The target is tubulin-specific chaperone A from Filarioidea: MADPAVLRDISIKTGVVKRLVKELCYYEKEEEKSVIKLQAMQGSSDADEHVVKKQIELIQETKQMIPECARRLMNSVESLKKVISEHEAILQNTPEYIAAIEQIKTGTEEYLKIKEATREG

The starting binder is an antibody Fv, numbered sequentially along each chain: VH: QVQLVQSGAEVKKPGASVKVSCKASGYTFTDELFHWVRQAPGQGLEWMGSIIVDDGGTKYAPRLQDRVTMTRDTSTSTVYMELSSLRSEDTAVYYCARPISKVDSGMAVWGQGTTVTVSS VL: DVVMTQSPLSLPVTLGQPASISCKSSQSENDIALEQFFNWFQQRPGQSPRRLIYKASNRDSGVPDRFSGSGSGTDFTLKISRVEAEDVGVYYCMQDLLLPYTFGQGTRLEIK

The predicted pose of the binder on its target:
Amino acid sequence: MADPAVLRDISIKTGVVKRLVKELCYYEKEEEKSVIKLQAMQGSSDADEHVVKKQIELIQETKQMIPECARRLMNSVESLKKVISEHEAILQNTPEYIAAIEQIKTGTEEYLKIKEATREG
Amino acid sequence: QVQLVQSGAEVKKPGASVKVSCKASGYTFTDELFHWVRQAPGQGLEWMGSIIVDDGGTKYAPRLQDRVTMTRDTSTSTVYMELSSLRSEDTAVYYCARPISKVDSGMAVWGQGTTVTVSS
Amino acid sequence: DVVMTQSPLSLPVTLGQPASISCKSSQSENDIALEQFFNWFQQRPGQSPRRLIYKASNRDSGVPDRFSGSGSGTDFTLKISRVEAEDVGVYYCMQDLLLPYTFGQGTRLEIK
């Protein structure tokens, strides 16, 4: 039976990874919506210069959050991997282990997607 | 397939005006925004302005705003660019361009170009 | 106005070799947003311009995968992995974030 303290630590760290994945996805989705909105303004007479400027600033601010969120995500994934590797023999088949492996996979995939886009464009 | 068809070549004298037309064909969806871009011989591309077909709203490049007028005919999805007080420097190929979808305000589709020659 | 500065202005390339074109924007204040409004165009001799890349890195429909765009901030690059004879022409970067919309000076790609 795995140590309750280790299982709790893994659950907490898995929650951090899961939250950062959601946060990163939120910023990506908000950026896409904000760009679409600005493009609609560019094809419309209704938006004045000040509204357009604020929309540009929103895109700028939203997009700035992505690299920092990605960095925090990868740090949290590495922290979770470390705890799992230190206790792997006693963790197999626990719900905490299964959830952690899934979030490590998801978090790593989201991070690599951002790093690939930033490096190559 | 979407195409932009422009009016034919023009020869003008300095001081005259020219009016170039651009009509979209083979489409339905994104005829609401048109851009005008010109290219002097051997030179690069210059954005002149844009027009929204729905309400006739325009945005002009500051260098040209005193001489350029863009209009539209909503019934035919045709836009016009008129440049007045022509000079020899206005000799160029004039292009219209438009986006391919509502979520794209860029220059995805281009007309064939209209050569305008200004000479004494 | 945002000045888009291309280099090189003339690019002789051997068939089958890679080519790379740089474009730098004078506008750093909205540089992160600029990426979403950054474009590359190709103009073959005697033809209208054709959009190749939008949003810095997305290939337009029908554009061969040997063309790729990259970059962020104020610095952007168009790459052709293996130049073909049909790639001869002038390449322009362009921004449509800030009025007036502006193009780079153009890069003439030639086969040597």

All structures and effects on binding described here are computed predictions, not laboratory measurements.

The binder is altered by light F37→Y, and its predicted grip on the target loosens. The phenylalanine, in CDR-L1, lies against target V35, L38, Q39, Q42 and I59, a helical surface rich in aliphatic carbon. Tyrosine keeps the ring but adds a hydroxyl, which may lack room or a hydrogen-bonding partner there. The mutant cannot be placed reliably on the target, so this remains an inference.

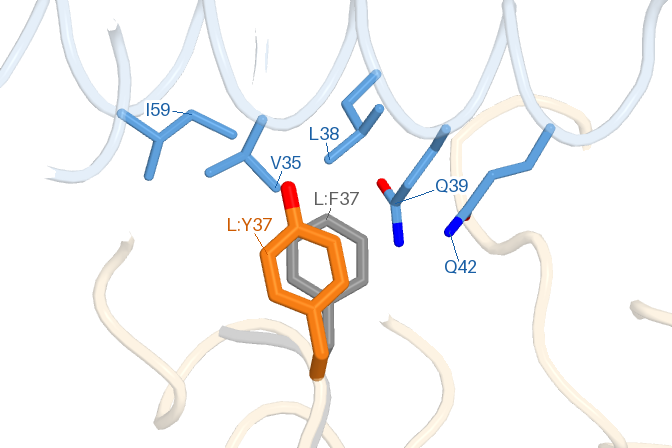
Light F37→Y laid onto the earlier pose near target V35, L38, Q39, Q42 and I59, with the old side chain gray, the new one orange and target residues blue. In every panel, a dashed line is a polar contact in that particular model; a bond that most other predictions lack is treated as absent in the text.

It is through light Y101→T that the binder is next modified, and its predicted affinity falls. This CDR-L3 tyrosine only grazes target Q42, and the mutant has no dependable bound structure, so the contacts do not explain the loss. The ring may help support the antibody's own loops.

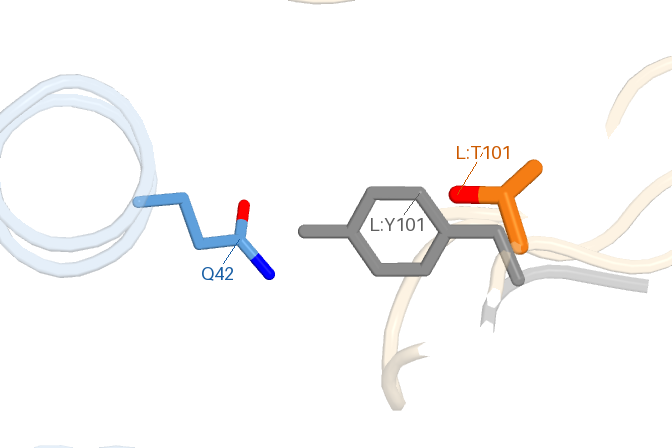
Light Y101→T beside target Q42.

The computed binding call for heavy I52→N is essentially no change. In CDR-H2, isoleucine rests on target G43, S44 and S45, where a helix runs into a loop. Asparagine touches only G43 but hydrogen-bonds to its backbone. Nearby, heavy S105 moves its hydrogen bond from target Q42 to Q39, and Q42 loses packing but gains a bond to the backbone of light L97. Polar gains seem to offset lost packing, and isoleucine stays.

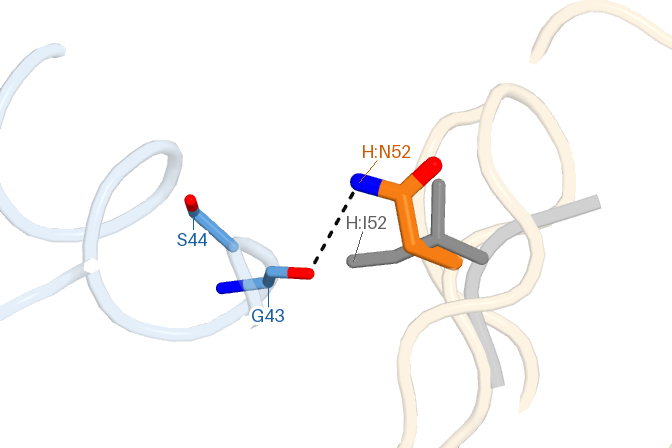
Heavy I52→N near target G43 and S44, with the old binder laid onto the new pose.

Light A33→V leaves the modelled complex about as stable as before. The CDR-L1 alanine sits against target I59 and Q60 and bonds to Q60 through its backbone. Valine also reaches target I56, but light residues 31, 32 and 33 lose their hydrogen bonds to Q60. The added nonpolar contact may just cover that cost, and the mutation is not kept.

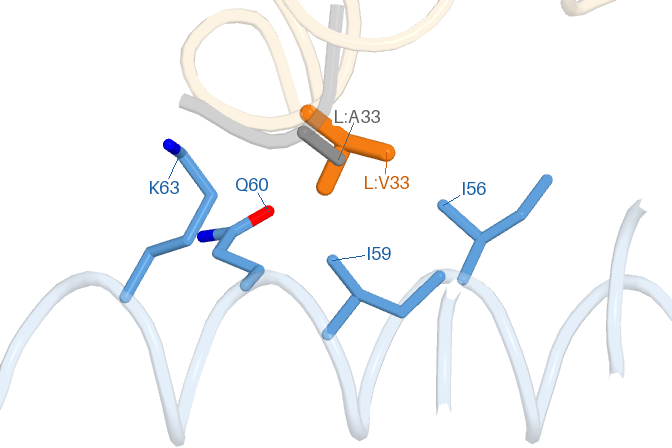
Light A33→V among target I56, I59, Q60 and K63.

Binding with light D31→A is predicted to worsen. The aspartate, also in CDR-L1, accepts a hydrogen bond from target Q60, which a methyl group cannot do. Losing this bond is a plausible cause, although the mutant's placement is too uncertain to show its contacts.

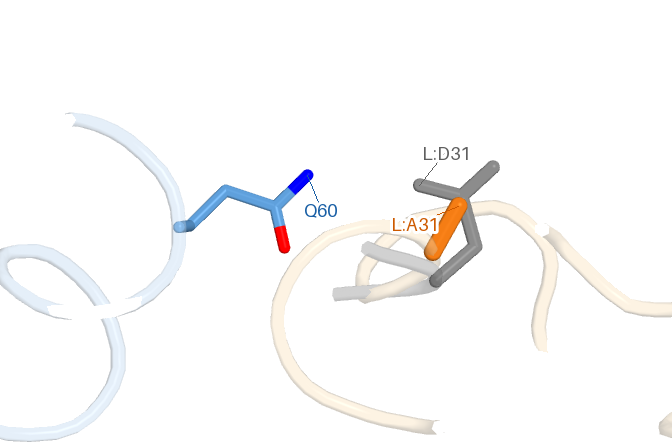
Light D31→A laid onto the earlier pose beside target Q60.

Carrying light N30→Y, the mutant is expected to bind more strongly than the running best. Asparagine at this CDR-L1 position meets only target I56, whereas tyrosine extends across K53, I56 and E57, on neighbouring turns of a helix. A broad ring can cover both the isoleucine and the carbon stems of the charged residues, which probably accounts for the gain. The mutant becomes the running best.

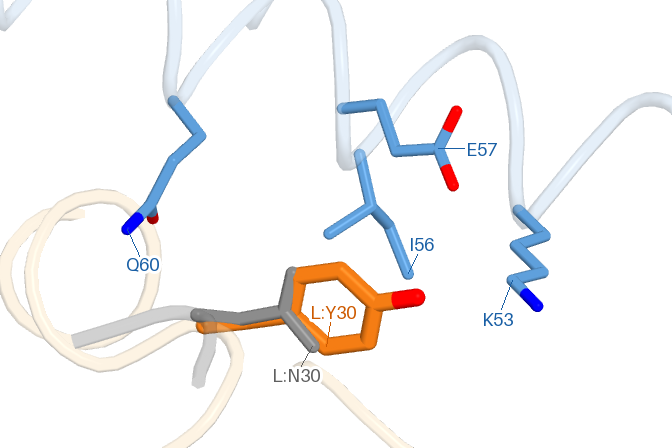
Light N30→Y with target K53, I56, E57 and Q60.

The binder is then altered by light Y30→L, and its computed grip loosens greatly. The ring that lay across target K53, I56 and E57 is gone, and no trustworthy bound arrangement emerges. Since tyrosine outperforms both polar asparagine and nonpolar leucine, the site appears to reward reach and a flat face more than hydrophobicity alone.

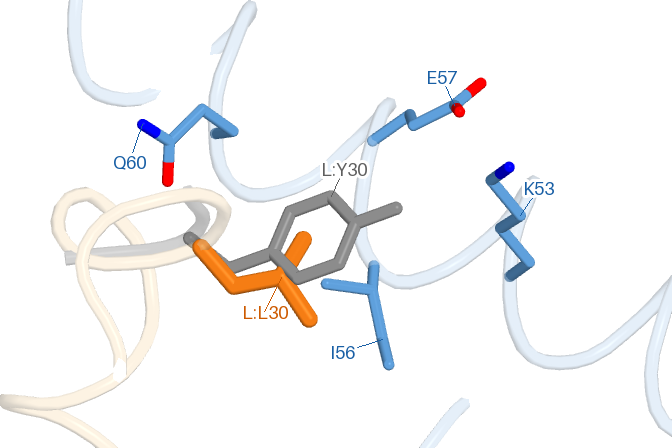
Light Y30→L laid onto the earlier pose near target K53, I56, E57 and Q60.

With heavy S105→P, in CDR-H3, predicted affinity falls. Serine touches target Q39 and hydrogen-bonds to Q42, while proline, having no hydroxyl, keeps only the Q39 contact. Hydrogen bonds also disappear between heavy D55 and target S45, heavy K59 and target Q42, and light D31 and target Q60. New contacts elsewhere with target E31 and Q42 apparently do not compensate, and the spread of changes suggests that the rigid ring alters how the antibody sits.

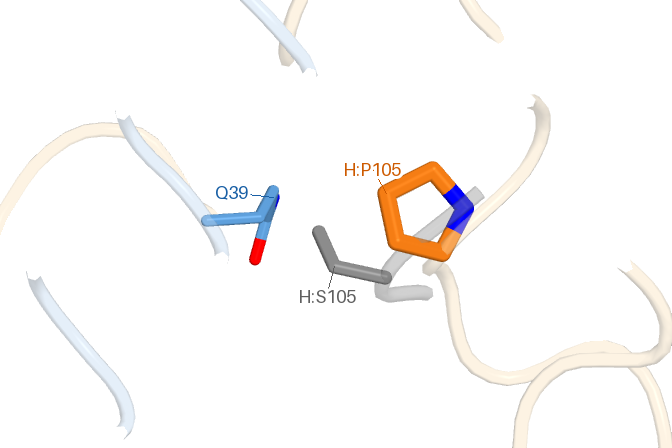
Heavy S105→P beside target Q39, with the old binder laid onto the new pose.

The computed binding call for light D96→Q is a gain. Either residue bonds to target Q42 through the CDR-L3 backbone, so the direct contact does not explain the difference. Elsewhere, light Y30 gains a hydrogen bond to target E57, while heavy K59 loses one to target S44 and light F37 parts from target I59. Removing a charge close to the interface may lower the cost of shedding water. The glutamine is carried forward alongside light Y30.

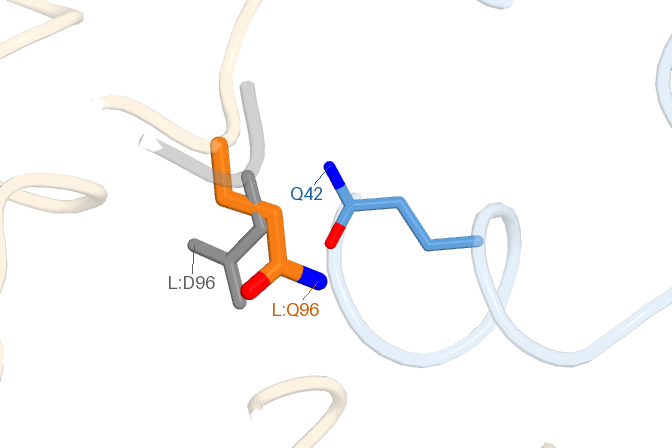
Light D96→Q beside target Q42.

Light I32→L is predicted to stabilize the complex. Both isomers, in CDR-L1, lie against target Q60, K63 and Q64 and make a backbone hydrogen bond to Q60. With leucine, the backbone of light D31 also bonds to Q60, though light Y30 gives up its bond to target E57. Moving the side-chain branch away from the main chain may let the loop settle better on the helix. This mutation joins the running best.

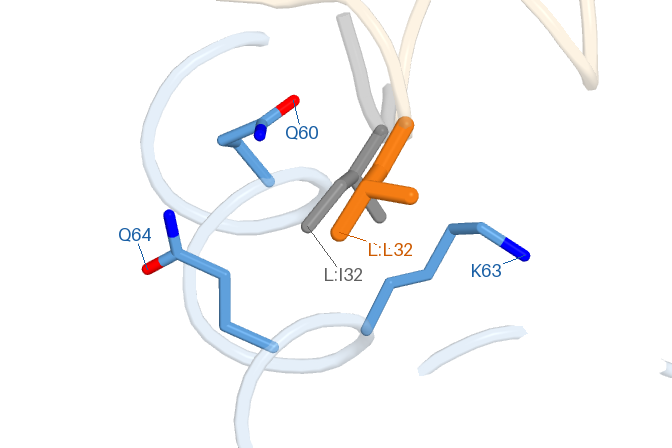
Light I32→L against target Q60, K63 and Q64.

Predicted binding with light L97→S worsens sharply. The CDR-L3 leucine makes a hydrophobic contact with target I56, and a small polar serine is poorly suited to replace it. The mutant finds no reliable position on the target, but uncovering I56 is a likely source of the loss.

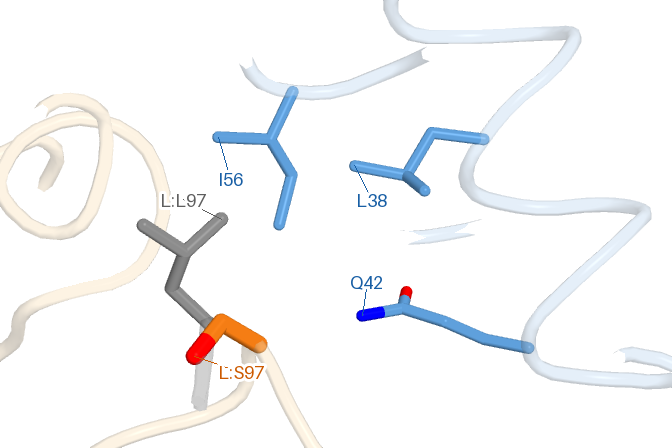
Light L97→S near target L38, Q42 and I56.

Carrying light A33→V, now in the company of light Y30, L32 and Q96, the mutant is expected to bind more weakly than the running best. Valine again adds target I56 to alanine's contacts with I59 and Q60, and this time keeps its backbone bond to Q60. Light L32 gains a backbone bond to target K63, but light D31 loses its backbone bond to Q60, and light S70, in the framework, leaves target E120. In both settings, the extra bulk seems to disturb the neighbours' bonding.

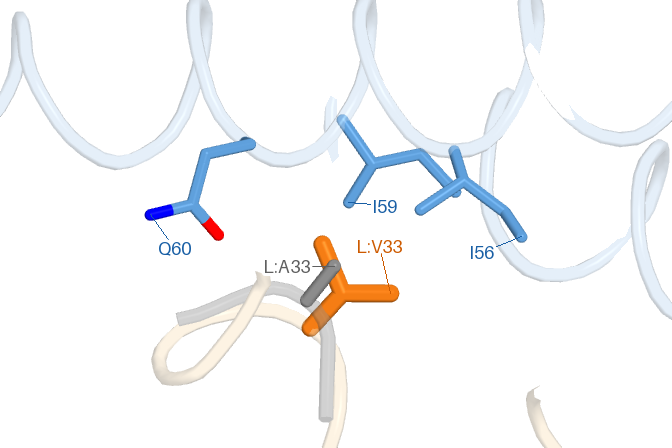
Light A33→V with target I56, I59 and Q60.

The binder is altered by light L32→N, and its modelled grip loosens. Asparagine preserves the backbone bond to target Q60 and the contact with Q60 and K63, but no longer meets Q64. As the two side chains have similar shapes, leucine's larger nonpolar surface appears to be what matters.

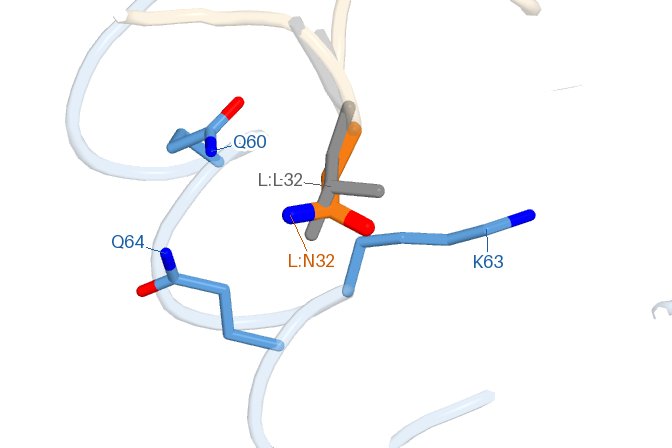
Light L32→N against target Q60, K63 and Q64.

It is through light L97→T that the binder is next modified, and its predicted affinity falls. Threonine still touches target I56, and light Y30 regains its bond to target E57. However, the salt bridge from light E35 to target K63 is lost, as is the packing of light A33 against target Q60 and light S70 against target E120. The penalty is milder than with serine, perhaps because threonine's methyl group supplies part of leucine's contact.

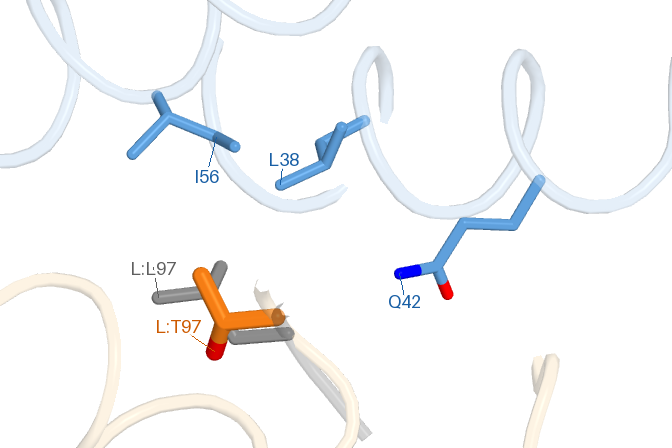
Light L97→T near target L38, Q42 and I56.

The computed binding call for light F37→E is a loss. In the running best, the ring covers target V35, L38, Q39 and Q42. Glutamate rests only on L38 and hydrogen-bonds to Q39. Elsewhere, heavy V103 gains contact with target I36, and light A33 loses its packing against target Q60. Together with the tyrosine result, this suggests that the patch prefers a wholly nonpolar ring.

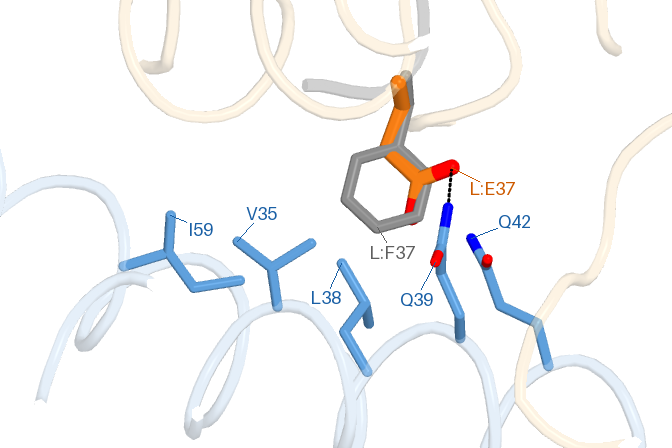
Light F37→E among target V35, L38, Q39, Q42 and I59.

Heavy V103→Y leaves the predicted stability of the complex about unchanged. In the running best, this CDR-H3 valine only brushes target Q39. Tyrosine reaches target I36 and makes a backbone hydrogen bond to Q39, while light S70 loses contact with target E120. The changes may cancel, and valine is retained.

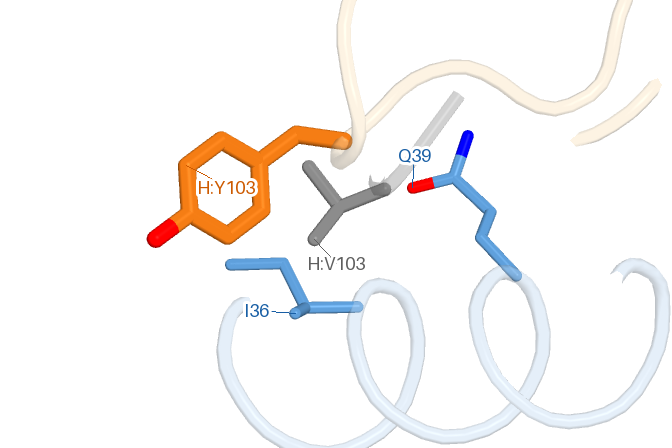
Heavy V103→Y beside target I36 and Q39.

The best design overall carries light N30→Y/I32→L/D96→Q: VH: QVQLVQSGAEVKKPGASVKVSCKASGYTFTDELFHWVRQAPGQGLEWMGSIIVDDGGTKYAPRLQDRVTMTRDTSTSTVYMELSSLRSEDTAVYYCARPISKVDSGMAVWGQGTTVTVSS VL: DVVMTQSPLSLPVTLGQPASISCKSSQSEYDLALEQFFNWFQQRPGQSPRRLIYKASNRDSGVPDRFSGSGSGTDFTLKISRVEAEDVGVYYCMQQLLLPYTFGQGTRLEIK

It is predicted to bind far better than the starting antibody, and its interface is modelled with moderate confidence.

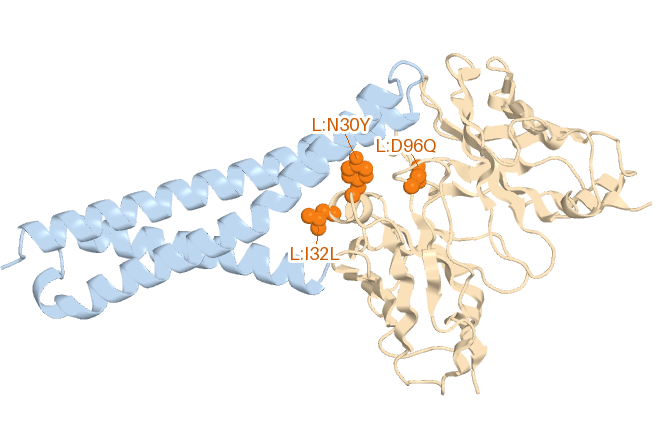
The whole final complex, with the target pale blue, the binder pale orange and the side chains that differ from the start as orange spheres.

The predictions favor a binder that lays nonpolar side chains along the target's helices, chiefly from CDR-L1 and CDR-L3. Light 30 does best with tyrosine and light 97 with leucine, both meeting target I56. Light 37 prefers phenylalanine over the patch around target V35 and L38, and light 32 prefers leucine against target Q60, K63 and Q64.

Hydrogen bonding centres on target Q60 and Q42. Around Q60, the predictions favor aspartate at light 31 and a small alanine at light 33. Around Q42, they favor serine at heavy 105, neutral glutamine at light 96 and, despite its scant contact, tyrosine at light 101.

They disfavor polar replacements at light 32, 37 and 97, leucine at light 30 and proline at heavy 105. Added bulk at light 33 is neutral at best, while heavy 52 and 103 accept the replacements tried without benefit. An extra contact is therefore no assurance of stronger predicted binding, and must be weighed against those it displaces.